A minibinder on the strand face of a bacterial DUF4402 protein

The surface covered in this study belonged to a bacterial DUF4402 domain-containing protein. It comprised a strand edge available for backbone pairing, a neighbouring face of valines and tyrosines, and flanking loops rich in small and nonpolar residues.

Target sequence: MVASSRAAANFPVPGTGVLRVAHGTYEHASNLAAGTTIDYCRIPKGAVVVGGYWCGDDLDTGTEELNIDIGWAANGVDAADPDGFGNLDVITGDVSVHVPVAGIYYPLQGKLFTDGPQTFGAETVLQAVINVDAATGGTGTTSMVVYYYVP

Starting sequence of the 67-residue minibinder: SYFVFNMIVEKMTPEKAKANPKKLPLMHRSMQDNLFFRRLFREDGIDYVYFYPENGEFLQEFKVEHH

Predicted complex (target, then binder):
Amino acid sequence: MVASSRAAANFPVPGTGVLRVAHGTYEHASNLAAGTTIDYCRIPKGAVVVGGYWCGDDLDTGTEELNIDIGWAANGVDAADPDGFGNLDVITGDVSVHVPVAGIYYPLQGKLFTDGPQTFGAETVLQAVINVDAATGGTGTTSMVVYYYVP
Amino acid sequence: SYFVFNMIVEKMTPEKAKANPKKLPLMHRSMQDNLFFRRLFREDGIDYVYFYPENGEFLQEFKVEHH
Repeated sequence: MVASSRAAANFPVPGTGVLRVAHGTYEHASNLAAGTTIDYCRIPKGAVVVGGYWCGDDLDTGTEELNIDIGWAANGVDAADPDGFGNLDVITGDVSVHVPVAGIYYPLQGKLFTDGPQTFGAETVLQAVINVDAATGGTGTTSMVVYYYVP
Repeated sequence: SYFVFNMIVEKMTPEKAKANPKKLPLMHRSMQDNLFFRRLFREDGIDYVYFYPENGEFLQEFKVEHH
């Protein structure tokens, strides 16, 4: 018994859709101000998000103040949820960084953790929102990767 | 014989994958750590994950670890 190079047709994922990876990368040329949104990628109408990650360089090189929400913009059917996939919060004094260190990734959490797979009723922009800008630095490369299928 | 799970990576090309050779391995590691994929791979007996661009040739394969 030999599987073809398209063996996924023999072992379909739950539902009838093919799992896909949406992803995007942003080059931070400077410290982004609080309130700034970074649009990483789009997913289509009907997408069911099952996981993903956010990663990047150390954007806050001083006293760790950087705070980033990971989530989605309003799509005309679903309300925006800036922290729907969680919050990267640098909190006082301890491990000062919830911001990814190079080679480390932040699993998407938030509603994926509390509610499970997230379904979107329209084409949706996946984004980060800067809540508090970096104390020092703010330059580097960041990426978001999202795993989804369409039923 | 063996069983393969195919992932389609949007906006990827062999050239982009070569230019950033850590990207696909990180995706695979992230999938191995994800509860949804761990369950799926275990229940369906998946041996390998194959990454493809939307309209192109095979990019890379990774062996699934069931531990």

All structures and binding effects described here were computed, and none was measured.

The binder's first strand paired with target Leu19 and Val21, its second helix lay against target Tyr53, Tyr105 and Tyr147, and its third helix covered target Val50. Each variant carried replacements in the binder and was compared with the working design, the best sequence up to that point.

D33Y was predicted to weaken binding greatly. Binder Asp33, in the second helix, had formed a hydrogen bond with target Tyr105, a natural pairing of carboxylate and phenolic hydroxyl. The variant could not be placed reliably on the target, so the loss of that bond and the added bulk remained only possible causes.

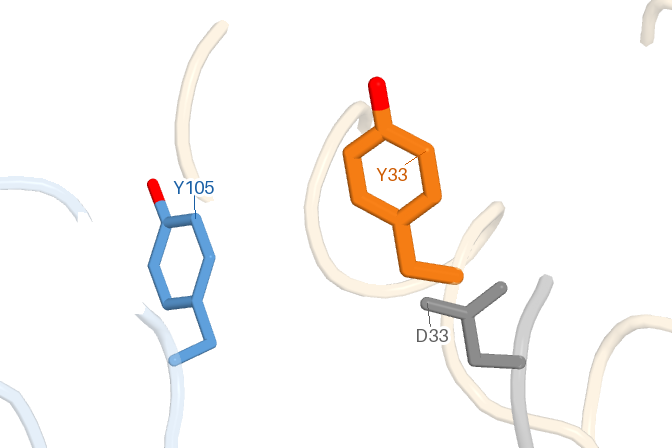
D33Y beside target Tyr105, with the old side chain in gray, the new one in orange and the target in blue. Throughout, dashed lines are the polar contacts of just the one model drawn; the text goes by what most predictions agree on, which may be fewer bonds.

Y50R was predicted to strengthen binding, and it entered the working design. Neither tyrosine nor arginine at this position in the binder's second strand made lasting contact with the target, so the contacts left the gain unexplained.

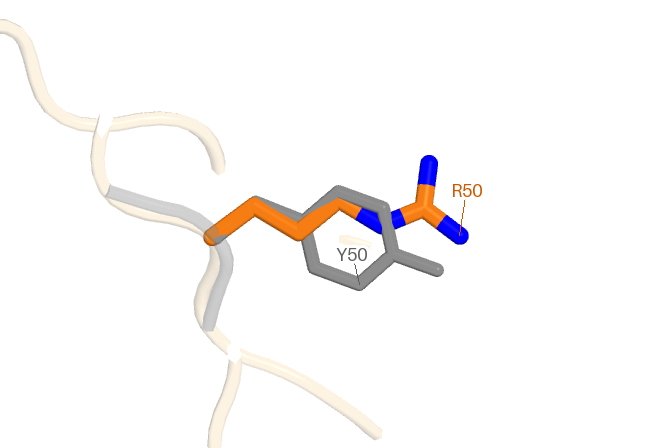
Y50R, with the earlier binder laid onto the variant's pose and no target residue near enough to draw.

K11M was predicted to be harmless, leaving binding about the same. In the loop after the first strand, binder Lys11 had only grazed target His23, whereas methionine rested against target Ala7 and Asn10. The new contacts brought no evident advantage, and the replacement was not kept.

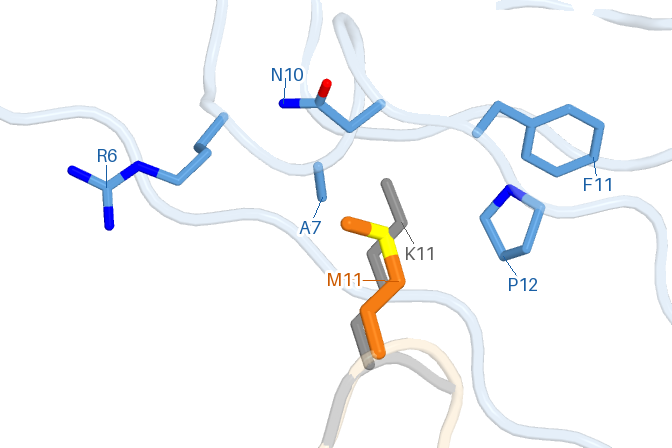
K11M with target Arg6, Ala7, Asn10, Phe11 and Pro12.

The K11N+D44Y variant was expected to be a stronger binder and became the working design. Binder Asn11 brushed target His23 as lightly as lysine had. In the third helix, binder Asp44 had lacked a regular partner, while Tyr44 reached target Ala8 and Phe11. An aromatic ring suits such a nonpolar patch and may have supplied the gain, although neither replacement was tested alone.

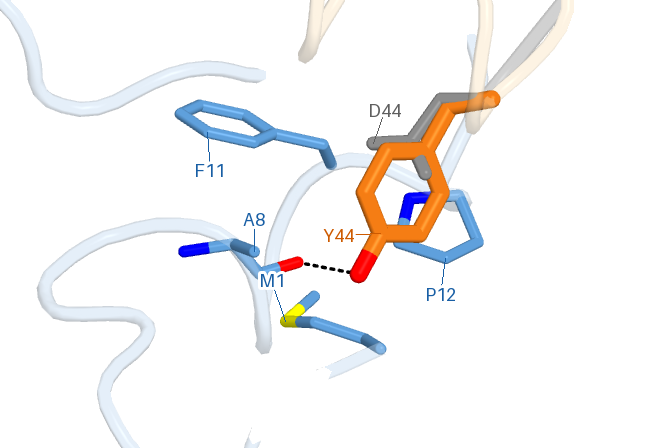
D44Y near target Met1, Ala8, Phe11 and Pro12, with the earlier binder laid onto the variant's pose.

F36M was predicted to be harmful and was set aside. Binder Phe36, in the third helix, had covered target Val50. Methionine kept that contact, but the binder shifted, and its Met27 came against target His23. A rigid ring perhaps seated the helix better than a flexible chain of similar hydrophobicity.

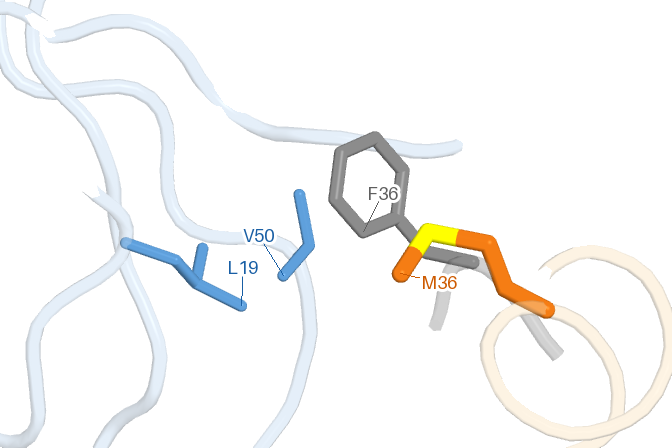
F36M with target Leu19 and Val50.

With E54R, the design was expected to be a much weaker binder. The binder's loop residue Glu54 had formed a salt bridge with target Arg20, and the replacement put two positive charges close together instead. Binder Glu10 also stopped packing against Arg20. The exchange of attraction for repulsion was the likely cause.

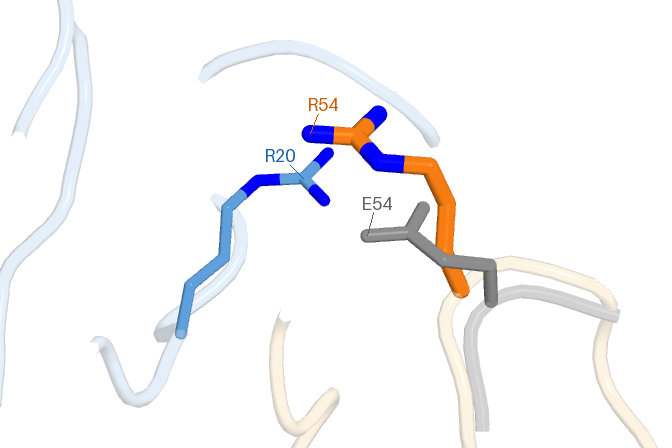
E54R beside target Arg20.

S30H was predicted to be very harmful. Binder Ser30, in the second helix, had nestled among target Tyr53, Tyr105 and Tyr147, with a hydrogen bond to Tyr147. Histidine retained these interactions and added packing and a hydrogen bond at the backbone of target Gly52, but the binder moved. The larger side chain apparently made its extra contacts at the expense of the overall fit.

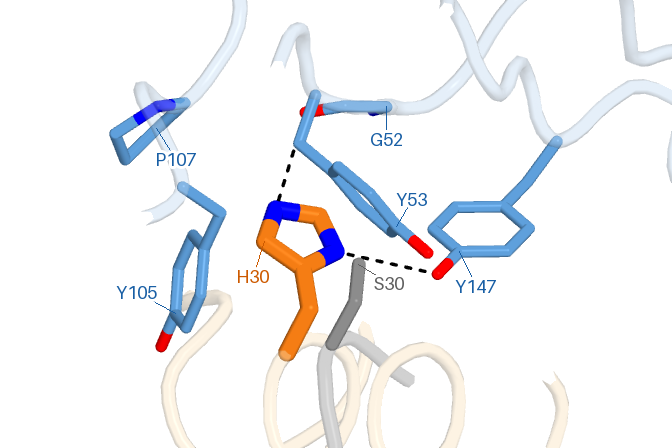
S30H among target Gly52, Tyr53, Tyr105, Pro107 and Tyr147.

S30W+M31I was predicted to weaken binding severely. Binder Trp30 extended to target Gly51 and Gly52, bonding to the Gly52 backbone in place of Tyr147, while binder Ile31 touched target Tyr147 as methionine had. The pose changed, binder Met27 rearranged its contacts, and binder Phe36 left target Val50. Crowding at position 30 would agree with the histidine result, though a contribution from M31I could not be excluded.

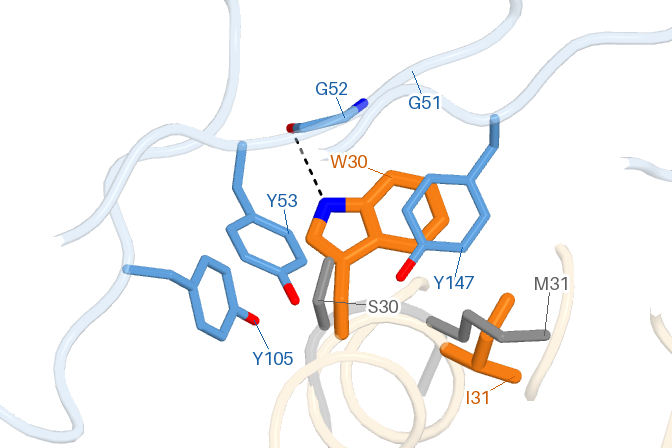
S30W+M31I with target Gly51, Gly52, Tyr53, Tyr105 and Tyr147.

The V4T+V9Y variant was expected to be a far weaker binder. Both replacements lay in the first strand, where position 4 had no persistent target contact before or after. Binder Tyr9 kept valine's contact with target Val21 and also packed and hydrogen-bonded with target His23. The binder shifted, its Glu10 and Lys23 lost their own hydrogen bonds to His23, and its Ser30 no longer packed against target Tyr147. The tyrosine seemed to displace established interactions, but its effect was not isolated.

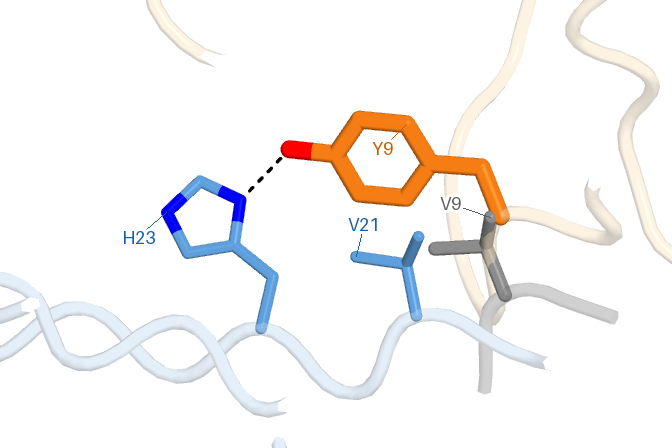
V9Y with target Val21 and His23.

I8Y was predicted to be strongly harmful. Binder Ile8 had made backbone hydrogen bonds with target Leu19 and Val21 while lying against target Arg20. Tyrosine preserved the backbone pairing but touched target Val18 instead of Arg20, and binder Glu10 lost both its packing and its salt bridge with that arginine. Isoleucine may therefore have helped to hold Arg20 in position.

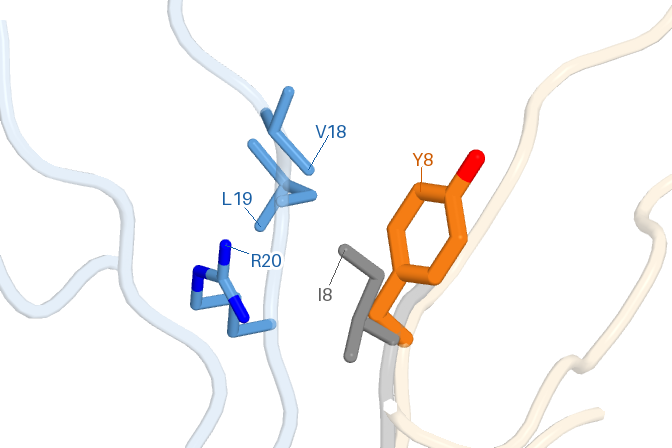
I8Y with target Val18, Leu19 and Arg20.

For F36I+Y44Q, the prediction was much weaker binding. Binder Ile36 met target Pro117 instead of Val50, and binder Gln44 gave up the tyrosine's contacts with target Ala8 and Phe11. Packing between binder Ser30 and target Tyr147 also lapsed. The third helix had lost nonpolar contacts at both positions, and either loss could have mattered.

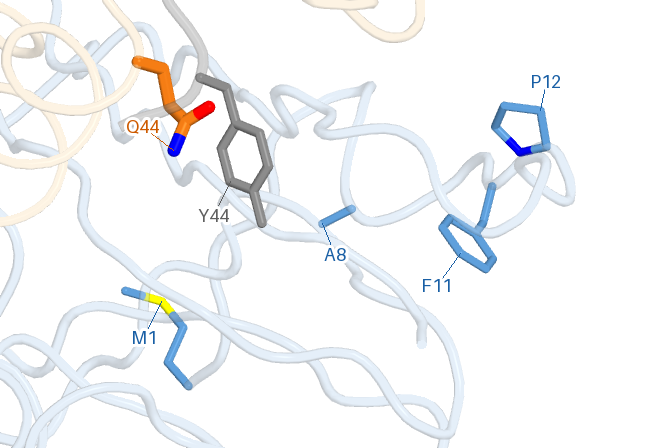
Y44Q with target Met1, Ala8, Phe11 and Pro12.

F37I was predicted to weaken binding sharply. From the third helix, binder Phe37 had spanned target Leu19, Val50 and Tyr147. Isoleucine no longer reached Leu19, and a new contact between binder Phe36 and target Pro117 did not compensate. The site appeared to need the reach of the ring as well as its hydrophobicity.

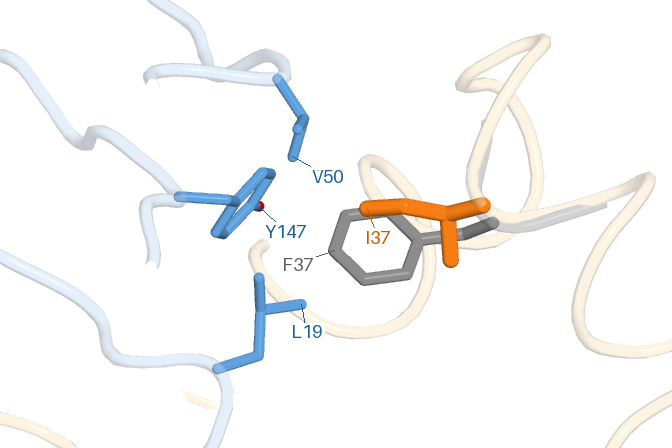
F37I among target Leu19, Val50 and Tyr147.

F5L was predicted to be helpful, and it joined Y50R and K11N+D44Y in the working design. In the first strand, binder Phe5 had touched target Phe11 and Leu19, whereas leucine touched only Leu19, in an altered pose. The smaller side chain may have let the binder settle better, but the contacts alone did not account for the gain.

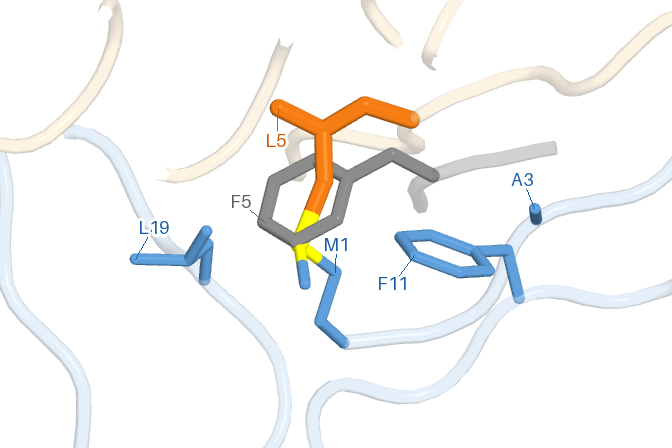
F5L with target Met1, Ala3, Phe11 and Leu19.

The I8E variant was expected to be a weaker binder. Backbone pairing survived, but isoleucine's packing against target Val18 and Arg20 did not, while binder Leu5 picked up target Phe11. The new glutamate formed no salt bridge with Arg20, and binder Glu10 and Glu54 both lost theirs. As with I8Y, removing isoleucine seemed to unsettle the arrangement around the arginine.

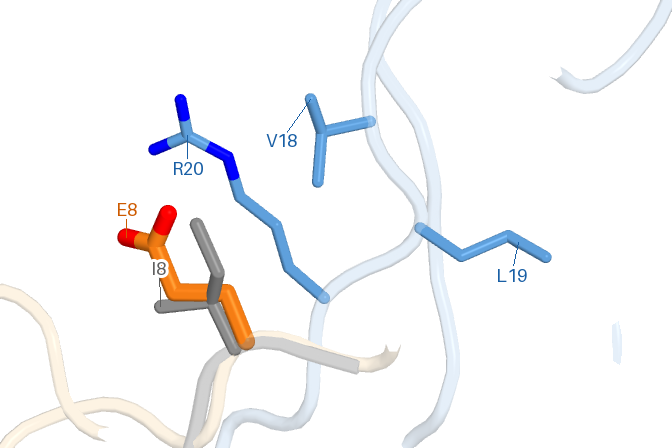
I8E with target Val18, Leu19 and Arg20.

N34F+I46E was predicted to be severely harmful. Binder Asn34, in the loop between the second and third helices, had hydrogen-bonded to the backbone of target Val50, which a phenylalanine side chain cannot do. Binder Ile46, in another loop, had made no consistent target contact. No trustworthy pose emerged for the variant, and the two effects could not be separated.

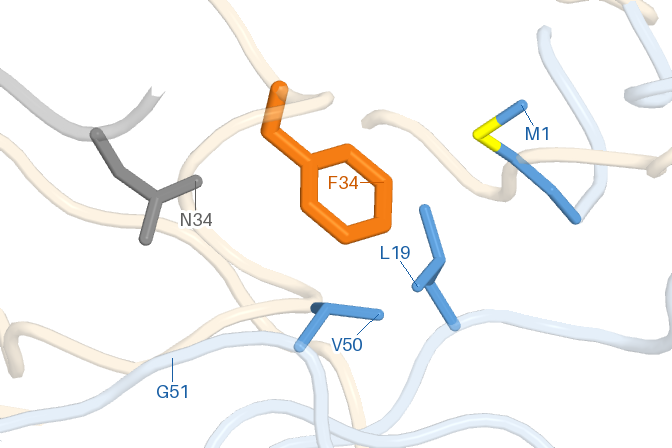
N34F near target Met1, Leu19, Val50 and Gly51, with the variant laid onto the earlier design's pose.

E10L+R50Y was predicted to weaken binding. Binder Leu10 kept the backbone hydrogen bonds to target Val21 and His23 and much of the packing, but lacked glutamate's interactions with target Arg20 and its hydrogen bond to target Tyr148. The binder shifted, and its Ile8 lost contact with Arg20. Position 50 remained without a regular partner, but its return to tyrosine undid an earlier predicted gain, so E10L could not take all the blame.

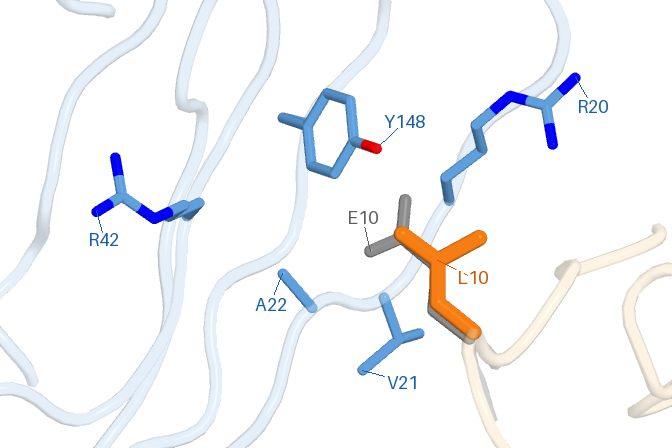
E10L with target Arg20, Val21, Ala22, Arg42 and Tyr148.

The best design of the series carried F5L+K11N+D44Y+Y50R. It was expected to be a far stronger binder than the starting design, and its interface was modelled with confidence.

Final sequence: SYFVLNMIVENMTPEKAKANPKKLPLMHRSMQDNLFFRRLFREYGIDYVRFYPENGEFLQEFKVEHH

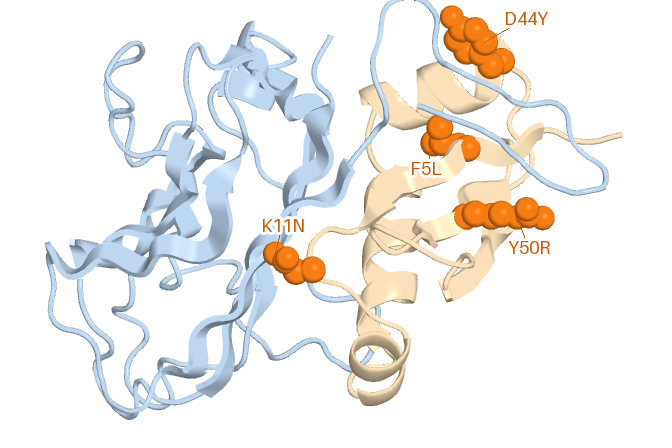
The final complex, with the target in pale blue, the binder in pale orange and the side chains that differ from the start as orange spheres.

Taken together, the predictions favored a binder that paired its backbone with target Leu19 and Val21 through positions 8 and 10, and that surrounded target Arg20 with isoleucine at 8 and glutamate at 54 and, less certainly, at 10. On the adjoining face, they favored phenylalanines at binder positions 36 and 37 over target Val50, a small serine at 30 among the target's tyrosines, and aspartate at 33 facing target Tyr105. Leucine was preferred to phenylalanine at binder position 5, and arginine to tyrosine at 50, without a clear structural reason. Support for binder Val9, Asn11, Asn34 and Tyr44 came only from paired replacements, and the Tyr44 contacts were not among those of the final model.

The predictions argued against a positive charge facing target Arg20, tyrosine or glutamate at binder position 8, bulky rings at 30, 33 and probably 9, and aliphatic substitutes for the phenylalanines at 36 and 37. Added contacts were no guarantee of stronger predicted binding, especially when they came with a shifted pose or the loss of existing bonds.